User: How does a nanobody grip a site where greasy side chains lie among serines, exposed backbone and a few charges? The target is a YheU family protein from Bdellovibrio.

Target sequence: MASEKRIALTNFVEIPMTALSDSILSGFIESFVRHHYPSSSESILIQKAIEVRTEIQNKELLIYFDLSDDTVHLIRAAKAYKKAL

Starting nanobody: EVQLVESGGGLVQAGGSLRLSCAASGFTISNSVVTWYRQAPGKEREWVAAINDDNTTNYADSVKGRFTISRDNSKNTVYLQMNSLKPEDTAVYYCNVLRLLSGGTFTTYWGQGTQVTVSS

Predicted complex (target, then binder):
Amino acid sequence: MASEKRIALTNFVEIPMTALSDSILSGFIESFVRHHYPSSSESILIQKAIEVRTEIQNKELLIYFDLSDDTVHLIRAAKAYKKAL
Amino acid sequence: EVQLVESGGGLVQAGGSLRLSCAASGFTISNSVVTWYRQAPGKEREWVAAINDDNTTNYADSVKGRFTISRDNSKNTVYLQMNSLKPEDTAVYYCNVLRLLSGGTFTTYWGQGTQVTVSS
């Protein structure tokens, strides 16, 4: 209970927010929110999307490619770590 | 059936130039974010430059003013013009395509990479 699960980034590559146009970033956020809150109303989904965008802008959430399966993830910066090479 | 093929890498002296190409087949790149990453020996893959679906471009601070990304939709190809090359630019360069599909789903593709070696 005292420690949170951490996520190793060994096979991950960051996508900086500045690499994405606003339309692409908005599409990604909408897709993420709909996947993670599938039973929520549209007004709740809009609110979640605003929160996610803010957290990405503040670098509290980070966007990564998972090189092992070519998927894209949002990962909390506080949970992420890298092993020494 | 979807492929990205990088080319144009090689050995060049510091201060020189190279142009990398990323040729796509199996889809059109006009609705994609196309990104160059690079990976030096013993280091993690890092972002270099991006050209978005609306043709806006962004660059890592380490390459601004030296590298230019561009797209030629008639050849389904993205280019990275690298000028004023430095030994620290030595890496395998990878292109990546990120596509937003209808319904909000993303797909992504990576090429196999092309080696760039800058000698002092």

Advisor: It has to cover the nonpolar surface without stranding polar groups away from water. At the start, its framework meets target V13, P16, F65 and K82, CDR2 lies along target T18 to S21, and CDR3 reaches the helix bearing G27, F28 and S31. Numbering is sequential along each chain, not by an antibody scheme. All structures and outcomes here are computed, and none has been measured. Each variant is compared with the template, the best design so far.

User: In the binder's CDR3, T108 rests against target F65 and D70. What does T108L do?

Advisor: Predicted binding is greatly reduced, and the model finds no reliable pose. A larger, wholly nonpolar side chain may not fit beside D70 as this loop sits, so T108 stays.

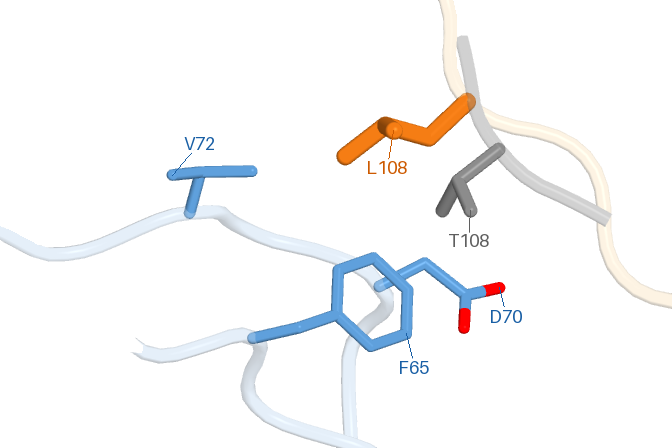
Binder edit T108L near target F65, D70 and V72, with the old side chain gray, the new one orange and target residues blue. The close-ups each come from a single predicted structure, whose polar contacts are dashed; the text follows the consensus of the predictions, so the two can differ.

User: What about F106L? That binder ring lies on target G27 and F28.

Advisor: It is predicted to weaken binding and is dropped. No dependable pose emerges. Glycine leaves a flat patch on a helix, which a ring may cover better than a branched leucine.

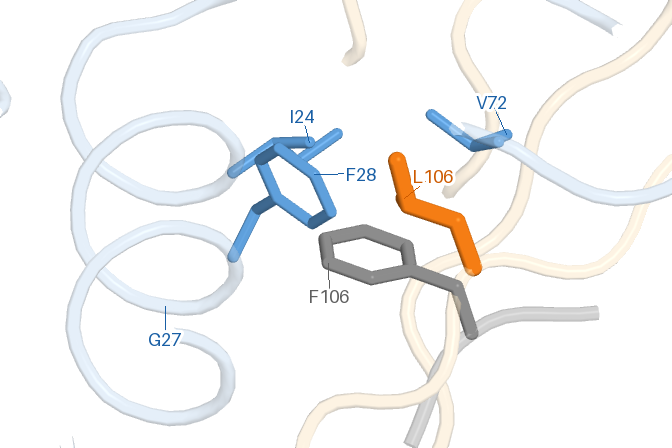
F106L beside target I24, G27, F28 and V72.

User: In CDR2, D53 hydrogen-bonds to target S21 and touches I24. How does D53E fare?

Advisor: Computed binding goes down, and the binder's placement becomes uncertain. The charge is the same, so the extra methylene may carry the carboxylate past S21. The template keeps D53.

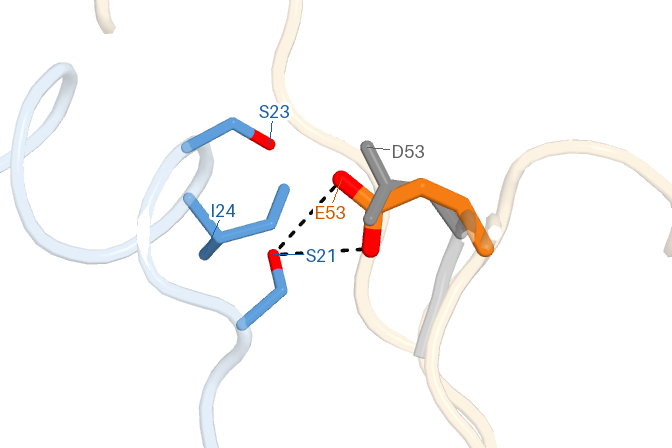
D53E beside target S21, S23 and I24.

User: Suppose F106L comes with N58L. Binder N58 touches target T18 and hydrogen-bonds to its backbone.

Advisor: Predicted binding is essentially unchanged, and the starting design remains the template. L58 lies against target T18 and A19, L106 meets F28 and V72, and binder L98 reaches F65. Binder V33 loses target I24, and the salt bridge from binder E44 to target K82 disappears. Since F106L alone scores below the template, N58L may compensate through nonpolar contact.

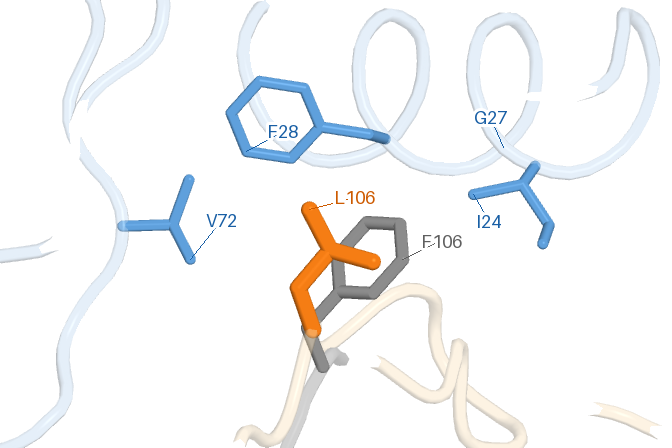
F106L with target I24, G27, F28 and V72.

User: And V33H with N52F? V33, in CDR1, touches target L20 and I24. N52, in CDR2, sits on L20 and S21, hydrogen-bonding to S21 and to the backbone of A19 and S21.

Advisor: The pair is predicted to stabilize the complex and becomes the template. F52 covers target A19, L20 and S21, while H33 keeps the valine's contacts and hydrogen-bonds to the A19 backbone. Binder W47 gains target T18, though binder Y37 loses its bond to the target E14 backbone, and D53 and N58 lose some packing. The ring plausibly buries more surface while histidine takes over a polar role, but neither edit can be credited alone.

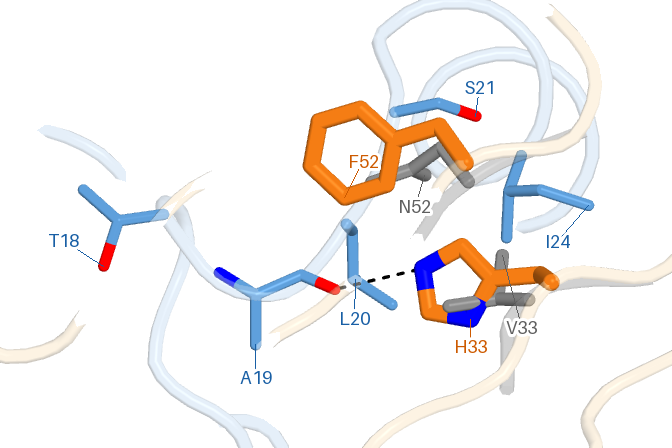
N52F and V33H along target T18, A19, L20, S21 and I24.

User: With F52 now covering target A19 to S21, what happens with F52L?

Advisor: Computed binding falls sharply, with no trustworthy pose, so F52 stays. Leucine is also hydrophobic, which suggests that this stretch needs the ring's breadth or flatness.

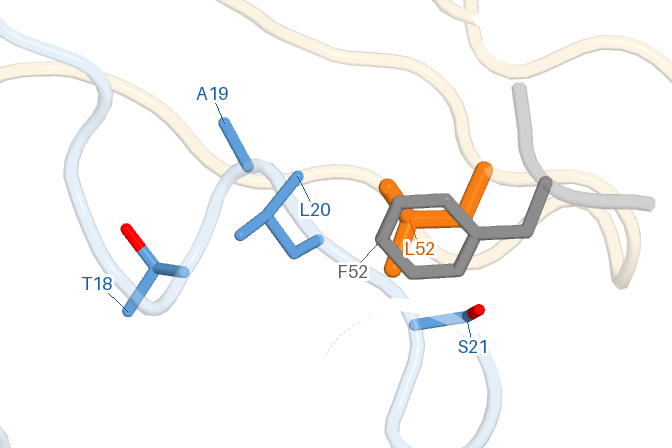
F52L beside target T18, A19, L20 and S21.

User: Binder T105, in CDR3, has no lasting contact with the target. What does T105R do?

Advisor: Predicted binding stays about level, and the edit is not kept. Arginine finds no lasting partner either, and probably stays in solvent.

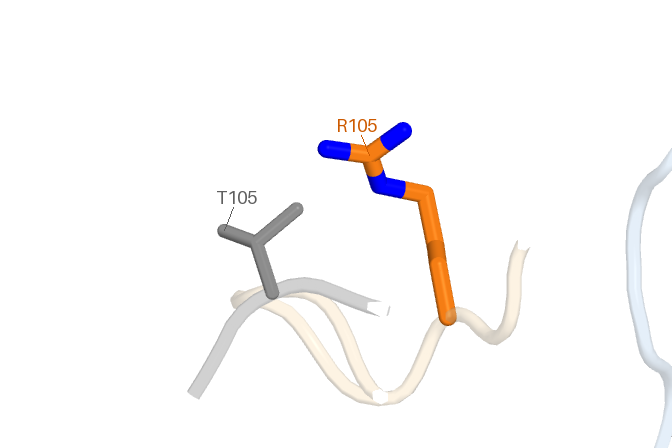
T105R, with the old binder laid onto the new pose and no target residue close enough to draw.

User: How about F52H, a different ring against target A19 to S21?

Advisor: By the model, that variant is less likely to bind. H52 still touches target L20 and S21 but lets go of A19. A smaller, more polar ring seems to cover the patch less well, and the template keeps F52.

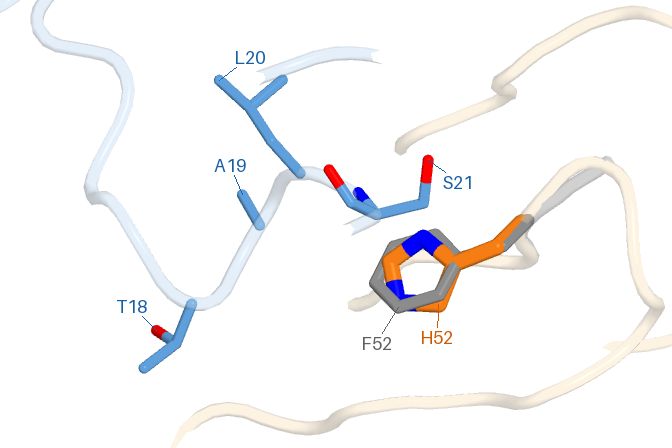
F52H beside target T18, A19, L20 and S21.

User: Binder N58 still hydrogen-bonds to the target T18 backbone. What comes of N58H?

Advisor: It is predicted to destabilize the complex and is set aside. H58 makes no sustained contact, and binder W47 loses target T18, although binder D53 gains a hydrogen bond to target S21. Histidine apparently supplies neither asparagine's backbone bond nor the packing that leucine showed here.

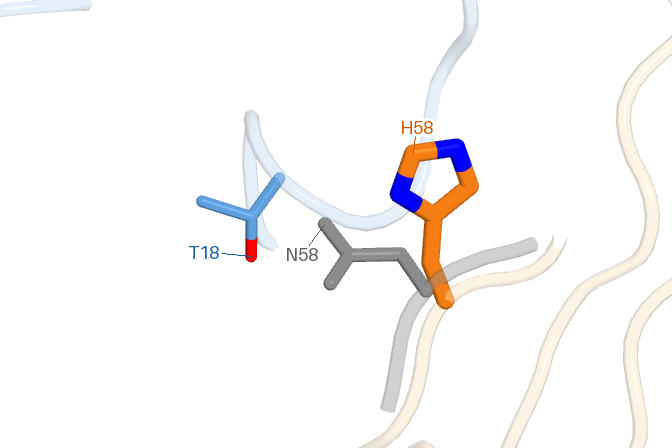
N58H near target T18.

User: In this template, D53 only grazes target S21 and S23. What about D53T?

Advisor: Computed binding hardly moves, so D53 remains. T53 holds no contact with the target, suggesting that the carboxylate contributes little in this template.

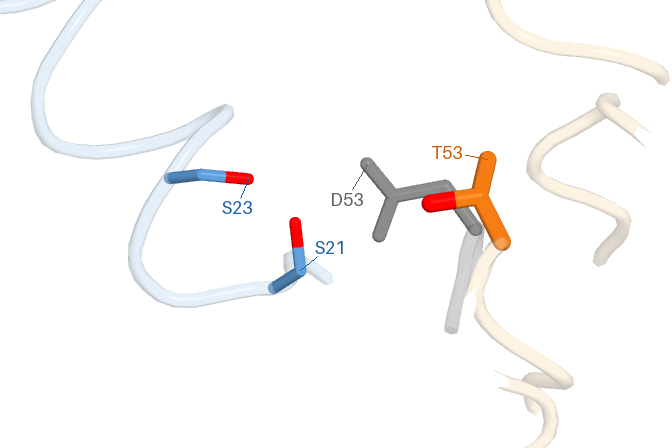
D53T near target S21 and S23.

User: What if F52L, at target A19 to S21, is combined with L100T? L100, in CDR3, just brushes target I24.

Advisor: Predicted binding is much reduced, no clear pose forms, and neither edit is kept. F52L alone does similar damage, so losing the ring could explain it. Little can be concluded about L100T.

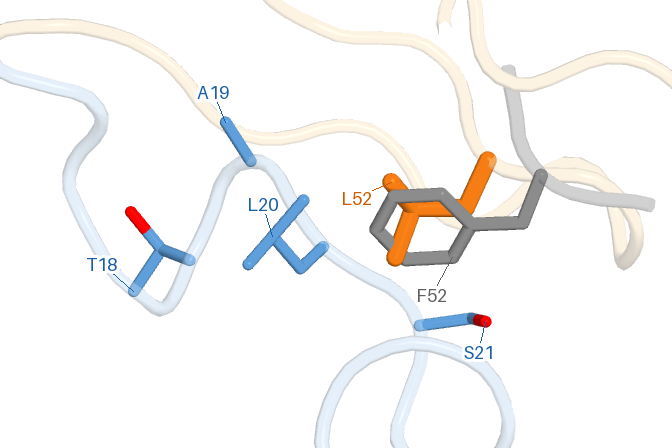
F52L with target T18, A19, L20 and S21.

User: And L100A by itself, shortening that side chain near target I24?

Advisor: Predicted binding is about the same, and the template stands. A100 has no persistent contact, so the leucine's light touch was probably worth little.

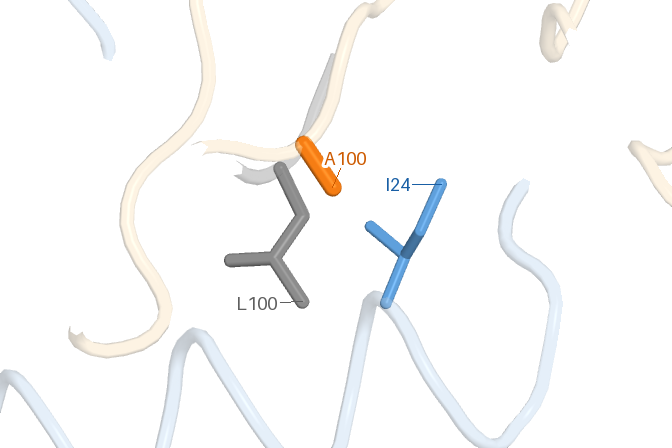
L100A near target I24.

User: F52Y adds a hydroxyl to the ring on target A19 to S21. What is the result?

Advisor: The model predicts weaker binding, so phenylalanine stays. Y52 hydrogen-bonds to the target T18 backbone and still touches L20 and S21, but it loses A19, and binder N58 loses its own bond to T18. The hydroxyl may merely displace an existing partner while shifting the ring.

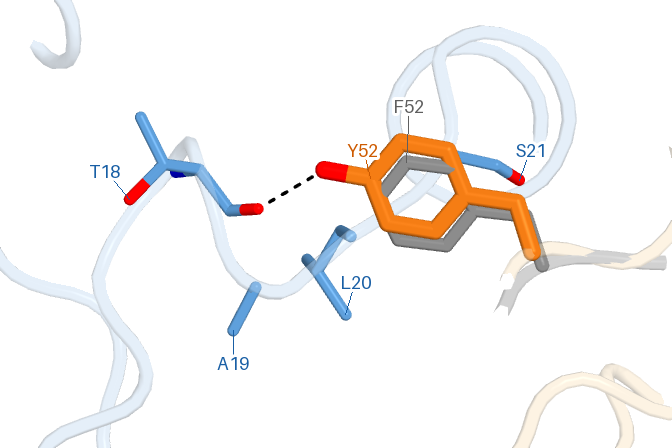
F52Y beside target T18, A19, L20 and S21.

User: Take F52P with N58Y, changing both the ring on target A19 to S21 and the amide bonded to T18.

Advisor: Computed binding drops steeply, without a credible pose, and both are discarded. Proline removes the ring and constrains the backbone, while tyrosine may crowd target T18. Their effects cannot be separated.

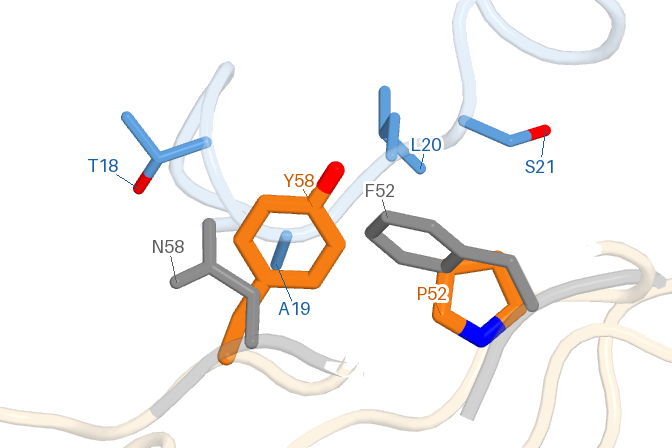
F52P and N58Y beside target T18, A19, L20 and S21.

User: What about F52D with T108S? F52 covers target A19 to S21, and T108 touches target F65 and D70.

Advisor: This variant is far less likely to bind, by the model, and has no settled pose. Aspartate would put a charge against nonpolar surface, and serine lacks a methyl group that may touch F65. Either could contribute, and the template is unchanged.

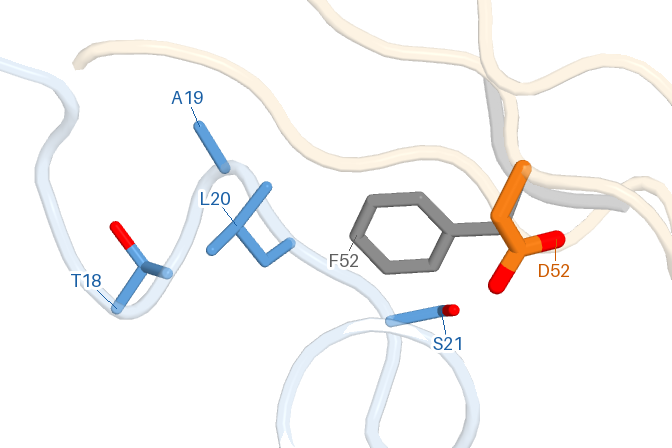
F52D beside target T18, A19, L20 and S21.

User: Consider L98Q, L100S and T105R together in CDR3. L98 skims target L20, I24 and V72, L100 skims I24, and T105 has no regular partner.

Advisor: Predicted binding is improved, and this becomes the template. Q98 lies against target L20, while S100 and R105 only graze I24 and S31, respectively. Elsewhere, the binder's G103 backbone hydrogen-bonds to target S31, its G104 backbone bonds to that of F28, and F106 reaches target I15. Replacing loosely engaged leucines with polar residues may let the loop settle differently. T105R alone made no predicted difference, and no single edit can be credited.

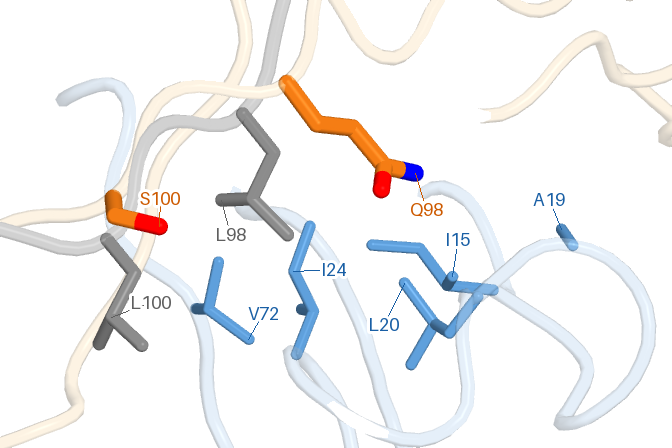
L98Q and L100S near target I15, A19, L20, I24 and V72.

User: On this template, T108 touches target F65. What does T108L do here?

Advisor: It is predicted to strengthen binding greatly and is carried forward. L108 packs against both target I15 and F65. Binder H33 gains a hydrogen bond to target S21, while binder W110 loses target V13 and L67. The same edit sharply lowered predicted binding in the starting design, where T108 also touched target D70. The intervening edits may have repositioned CDR3 so that leucine reaches a nonpolar recess, though which of them permits this is not isolated.

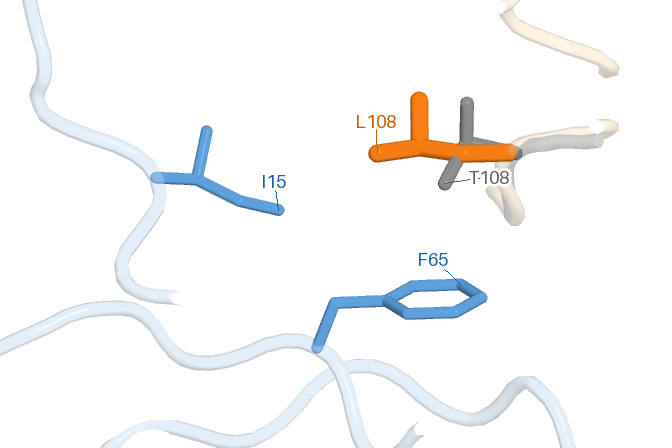
T108L against target I15 and F65.

User: Which design comes out best overall?

Advisor: That one, carrying V33H, N52F, L98Q, L100S, T105R and T108L. Its predicted binding is greatly improved over the start, and the model is confident of its interface.

Final nanobody: EVQLVESGGGLVQAGGSLRLSCAASGFTISNSHVTWYRQAPGKEREWVAAIFDDNTTNYADSVKGRFTISRDNSKNTVYLQMNSLKPEDTAVYYCNVQRSLSGGRFTLYWGQGTQVTVSS

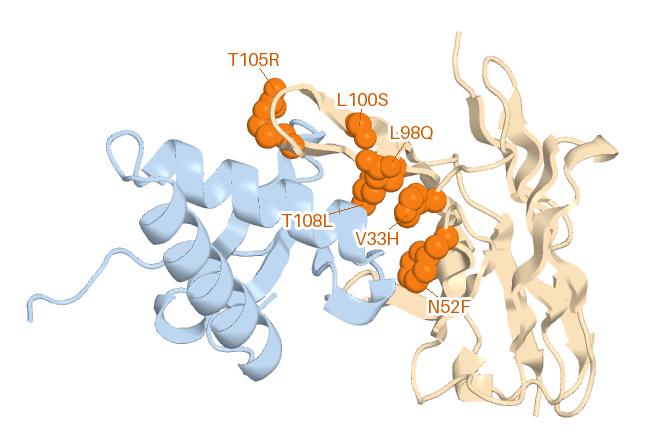
The final complex, with the target pale blue, the binder pale orange and side chains that differ from the start as orange spheres.

User: So what does this target want from a binder?

Advisor: The predictions favor nonpolar cover bordered by hydrogen bonds. Binder position 52 prefers phenylalanine over target A19 to S21, with H33 alongside bonding to S21. F106 spreads across target I15, L20, I24, F28 and V72. Leucine at binder position 108 suits target I15 and F65, but only with the other edits in place.

Around these, binder N58, G103, G104 and T107 hydrogen-bond to target T18, S31, F28 and D70, respectively, mostly through backbone groups, and Q98 rests on target I24. In the framework, Y37, R45, W47 and W110 cover target V13, P16 and F65, while E44 pairs with target K82. Binder positions 100 and 105 appear tolerant.

The predictions argue against leucine, histidine or tyrosine in place of F52, histidine at 58 and, at least in the starting design, glutamate at 53 or leucine alone at 106. They also caution against assuming that an edit behaves the same way once its neighbors change.